Interviewer: The starting design is a nanobody against the VapC ribonuclease aq_1901 from Aquifex aeolicus.

Target: MKLLDTTVLLDFLSGEEEKVETIEQFFEELSQKGEKLFVPEEVIIELVYFLEHGYKWEREDIYEVVETILNDELFNVELKPFIREAIKLYSKRQGTFLDCLKSVKAKKMGIKEVVSFGRRFKKLGFKTVNPYEES

Nanobody: QVQLVQSGGGLVQAGGSLRLSCAASVRLSRLFVMGWYRQAPGKQRELVADISFLGNTKYADSGKGRFTISRDNAKNTVYLQMNRLKPEDTAVYYCHAKNFLDPSNRAWGQGTQVTVSS

With residues numbered sequentially along each chain, how does it sit?

Designer: All structures here are computed, and every verdict on binding comes from a prediction, not a measurement. The nanobody lies across a largely helical surface. Its F53, L54 and F100 cover a hydrophobic patch including the target's F12, L13, W57, V65 and F75. Around that patch, its R27, S29 and K98 meet the target's acidic E21, E24 and D61.

Interviewer: What does R30L do in CDR1?

Designer: The arginine rests against the target's V20. Replacing it is predicted to impair binding. The variant has no reliable pose, so the contacts offer no explanation.

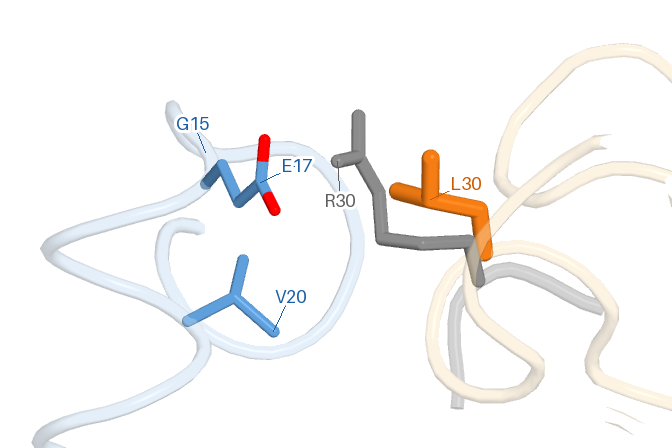
R30L laid onto the earlier pose near target G15, E17 and V20, with the old side chain gray, the new one orange and target residues blue. Each close-up shows one of several predicted models, with close polar atoms joined by dashes; only those that persist from model to model count as bonds in the text.

Interviewer: And S52F in CDR2?

Designer: The serine touches the target's T68. Predicted affinity rises, making this the baseline. The phenylalanine reaches both E64 and T68, and the binder's K58 gains a salt bridge to E64. The ring probably covers helix surface that serine is too small to reach.

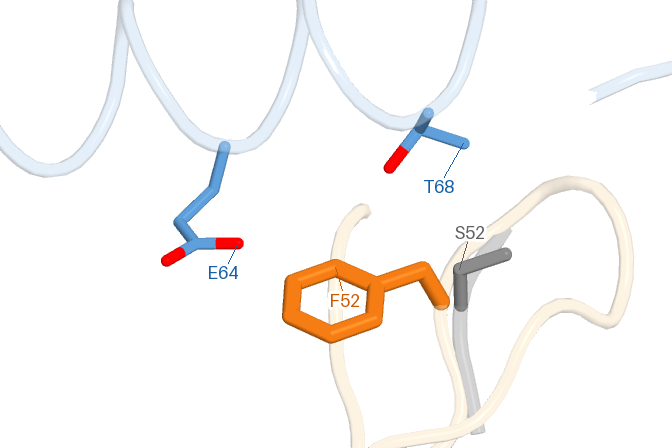
S52F beside target E64 and T68.

Interviewer: What about F32K/L54I?

Designer: F32 in CDR1 contacts the target's D61 and V65, while L54 in CDR2 meets F12, T68, D72 and F75. This variant is expected to be a far weaker binder, and no dependable pose emerges. A charge beside V65 or a differently branched side chain at 54 could be responsible.

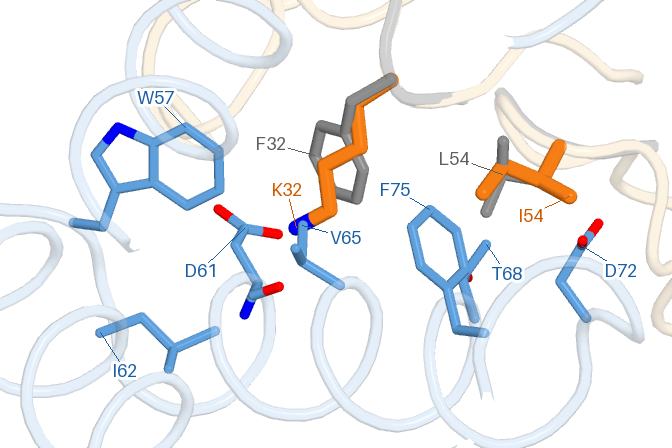
F32K/L54I laid onto the earlier pose near target D61, V65, T68 and F75.

Interviewer: How does K98R in CDR3 fare?

Designer: The lysine forms a salt bridge with the target's D61. Arginine is inferior by the score, and the pose becomes uncertain. Since the charge is preserved, size or geometry may matter too.

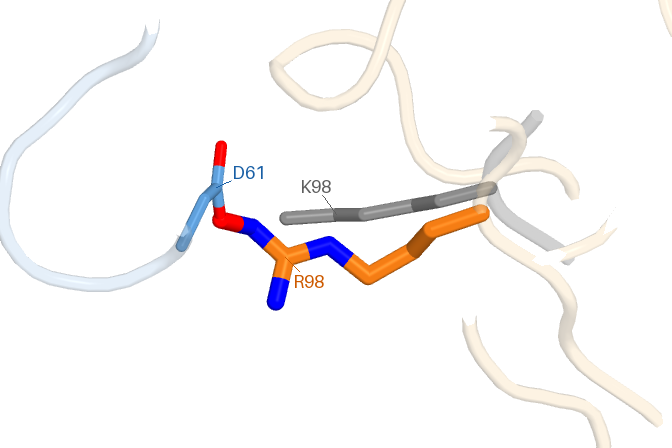
K98R beside target D61.

Interviewer: What happens with R30L now that F52 is present?

Designer: In this baseline, R30 only grazes the target's E17. Predicted affinity falls. The leucine reaches V20, and the binder's L54 and N56 pick up I69 and N71, but K58 loses its bridge to E64. That loss may outweigh the gains.

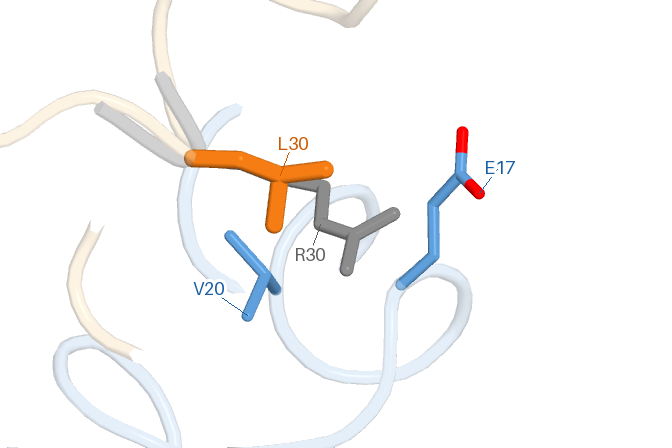
R30L beside target E17 and V20.

Interviewer: And R30L/F32L together?

Designer: Again, R30 skims the target's E17, and F32 lies against D61 and V65. The pair is predicted to improve binding greatly and becomes the baseline. L30 nestles against G15, E17 and V20, L32 meets W57 and V65, and the binder's L101 gains G15. Only F32L separates this from the previous variant, so it makes the difference when L30 is present. Perhaps the smaller side chain lets the loops settle closer.

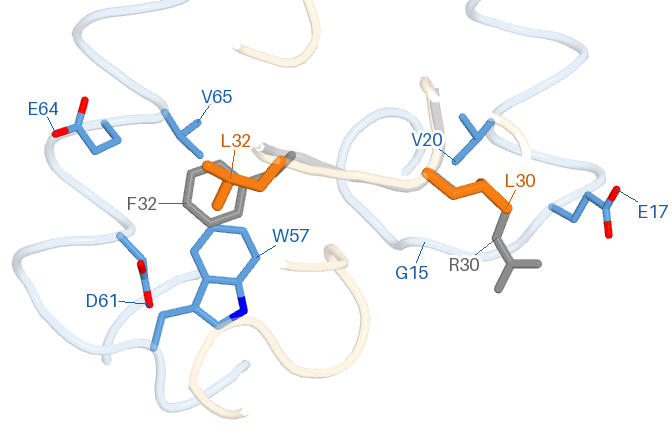
R30L/F32L among target G15, E17, V20, W57 and V65.

Interviewer: What does F100Q do in CDR3?

Designer: The ring sits against the target's L13 and W57. With glutamine, the design is expected to be a weaker binder. Q100 hydrogen-bonds to the backbone of F12 and G15 and touches L13 and G15, but W57 is lost. The polar bonds apparently cannot replace the aromatic packing.

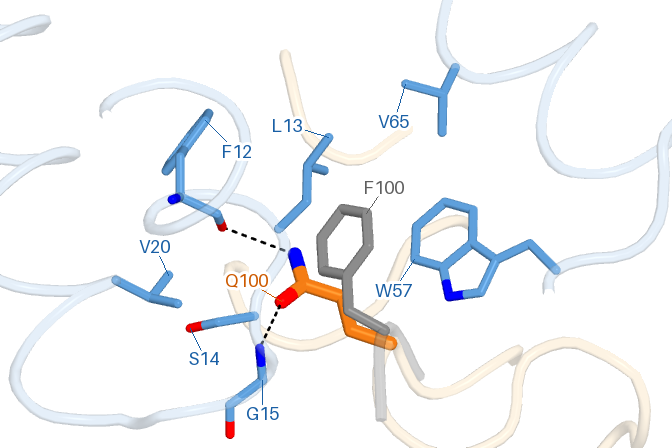
F100Q near target F12, L13, G15 and W57.

Interviewer: How about R27M/S104Y?

Designer: R27 in CDR1 forms salt bridges with the target's E21 and E24, while S104 in CDR3 just brushes D61. Predicted affinity falls sharply, with no trustworthy pose. Methionine cannot make those bridges, a plausible cause, though the bulky tyrosine may also contribute.

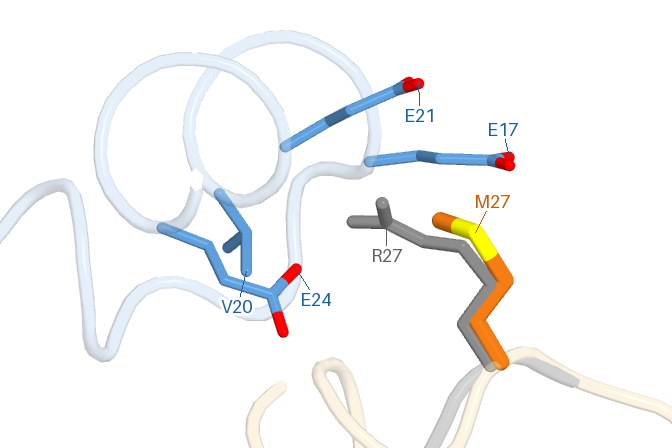
R27M laid onto the earlier pose near target E21 and E24.

Interviewer: And N56R in CDR2?

Designer: The asparagine lies against the target's T68 and hydrogen-bonds to it. Arginine is superior by the score and joins the baseline. It bridges to E64 and runs along E67, T68 and N71. A long, positive side chain seems well matched to this acidic helix face.

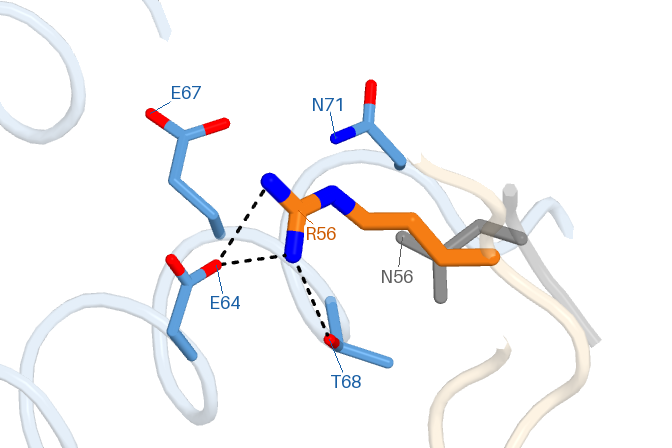
N56R beside target E64, E67, T68 and N71.

Interviewer: What if that position then takes R56S?

Designer: That replaces the arginine spanning the target's E64 to N71, and it is predicted to impair binding. Serine makes only glancing contact with T68, supporting the idea that reach and charge matter here.

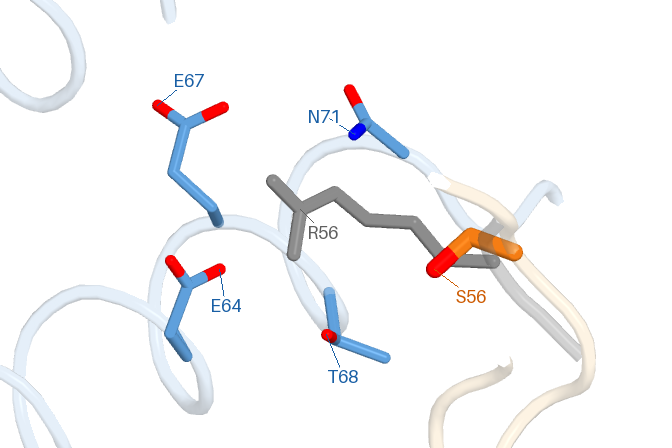
R56S beside target E64, E67, T68 and N71.

Interviewer: What comes of L30G/L32F?

Designer: L30 covers the target's G15, E17 and V20, and L32 now touches W57, D61 and V65. The variant is far inferior by the score. F32 keeps those same partners, but G30 makes no lasting contact. The binder's R27 shifts a salt bridge from E24 to E17, and S29 loses its hydrogen bond to E24. CDR1 seems to slip, though neither change can be singled out.

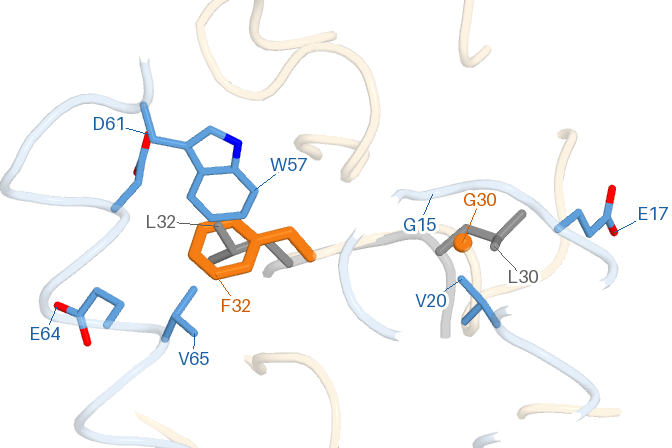
L30G/L32F near target G15, E17, V20, W57, D61 and V65.

Interviewer: And F100I?

Designer: The phenylalanine contacts the target's L13 and W57. Isoleucine is expected to make a much weaker binder, and its pose is unreliable. Taken with glutamine, this suggests the site wants a broad, flat ring, and hydrophobicity alone is insufficient.

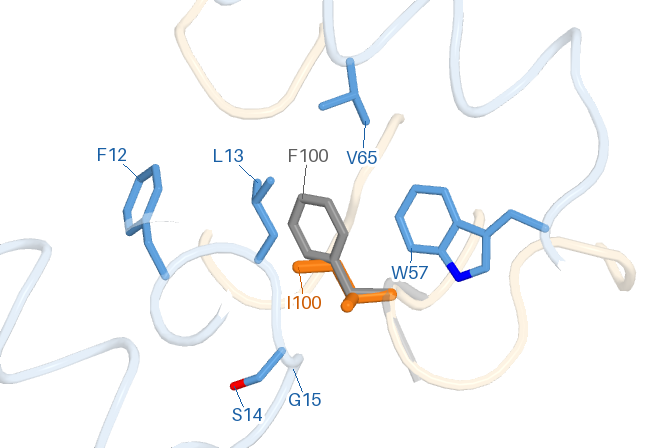
F100I laid onto the earlier pose near target L13 and W57.

Interviewer: What does F53R do in CDR2?

Designer: F53 sits among the target's F12, L13, V65 and T68. Predicted affinity falls steeply, and the complex has no convincing pose. Burying a charge among these mostly nonpolar side chains is probably costly.

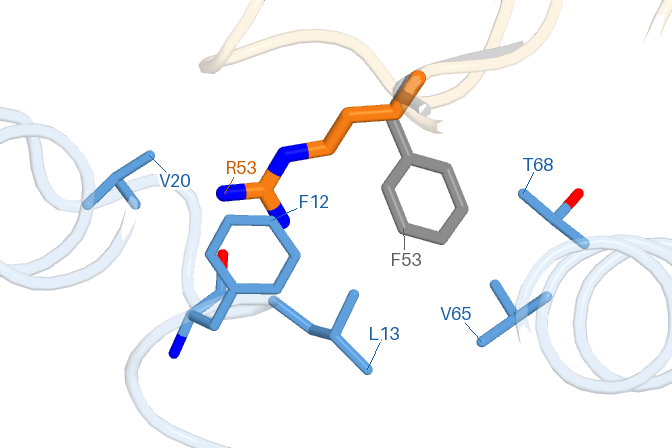
F53R laid onto the earlier pose near target F12, L13, V65 and T68.

Interviewer: How does L30I/L101E compare?

Designer: L30 touches the target's G15, E17 and V20, and L101 in CDR3 touches G15. The pair is predicted to impair binding. I30 misses V20, and E101 hardly reaches S14 and G15. The binder's R27 and S29 lose E24, although R27 gains E17, and L32 loses W57. Either isoleucine's shape or a new negative charge near an acidic stretch could be at fault.

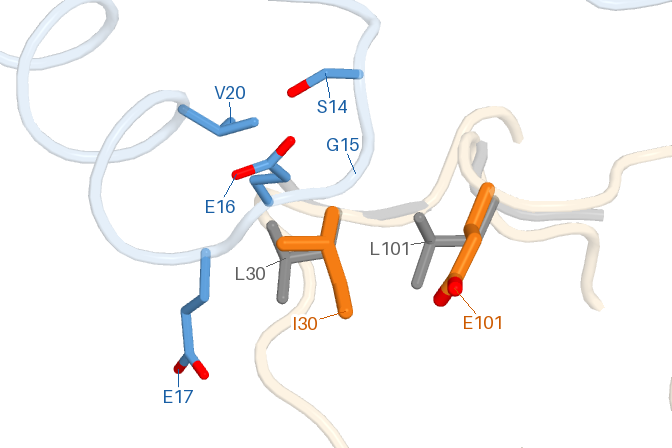
L30I/L101E near target S14, G15, E16, E17 and V20.

Interviewer: And K98V?

Designer: The lysine pairs with the target's D61. With valine, expect a far weaker binder by prediction. V98 holds no steady contact, and the binder's R27 also loses E21. Alongside the arginine result, this suggests that both lysine's charge and its shape suit the site.

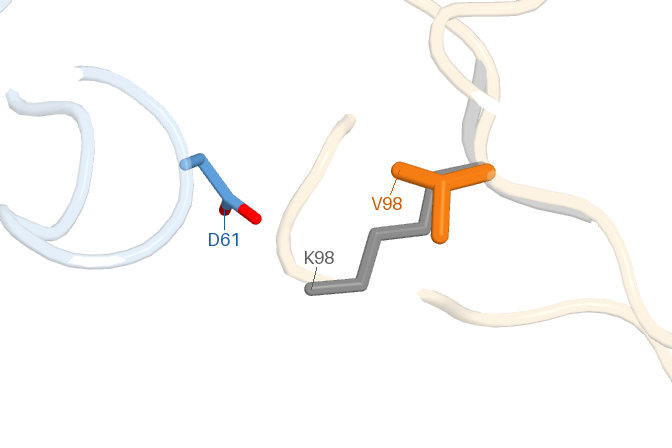
K98V beside target D61.

Interviewer: What about L54K?

Designer: The leucine meets the target's F12, T68, D72 and F75. Lysine is far inferior by the score. It keeps F12 and forms a salt bridge with D72, but gives up T68 and F75, while the binder's L32 loses W57 and V65. The bridge apparently cannot repay the lost packing.

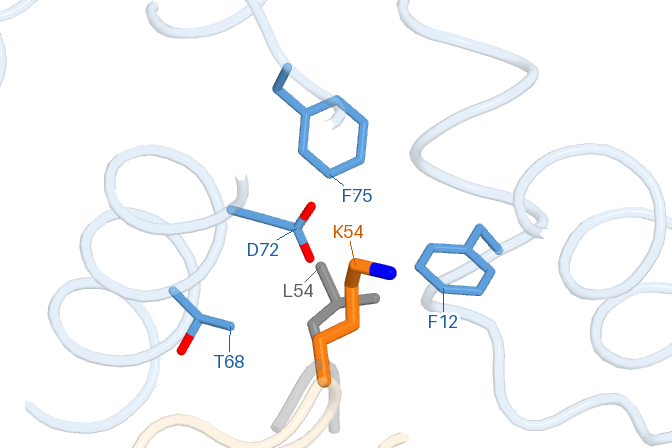
L54K among target F12, T68, D72 and F75.

Interviewer: Which design comes out best overall?

Designer: The one carrying R30L/F32L/S52F/N56R. It has a confidently modelled interface and is expected to be a far stronger binder than the start.

Its sequence: QVQLVQSGGGLVQAGGSLRLSCAASVRLSLLLVMGWYRQAPGKQRELVADIFFLGRTKYADSGKGRFTISRDNAKNTVYLQMNRLKPEDTAVYYCHAKNFLDPSNRAWGQGTQVTVSS

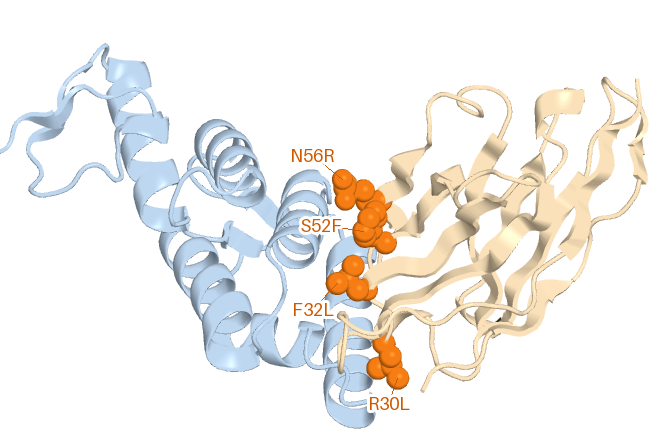
The final complex, with the target pale blue, the binder pale orange and side chains that differ from the start as orange spheres.

Interviewer: So what does this target want from a binder?

Designer: The predictions favor a hydrophobic center with positive charges around it. The binder's F53 and F100 supply rings against the target's L13 and its neighbors, and L54 covers F12 and F75. Leucines at 30 and 32 are favored as a pair, facing V20 and the W57 and V65 surface respectively, and phenylalanine suits 52, beside E64.

Around that center, they favor lysine at 98 for D61 and arginine at 56 for E64. The best design also retains K58 against E64, and R27 and S29 against the E21 and E24 face, though none of these is changed on its own.

The predictions argue against charges at 53 or 54, glutamine or isoleucine at 100, short side chains at 56 or 98, arginine at 98, and leucine at 30 while 32 remains phenylalanine. In these models, a new polar bond does not make up for lost packing in the center.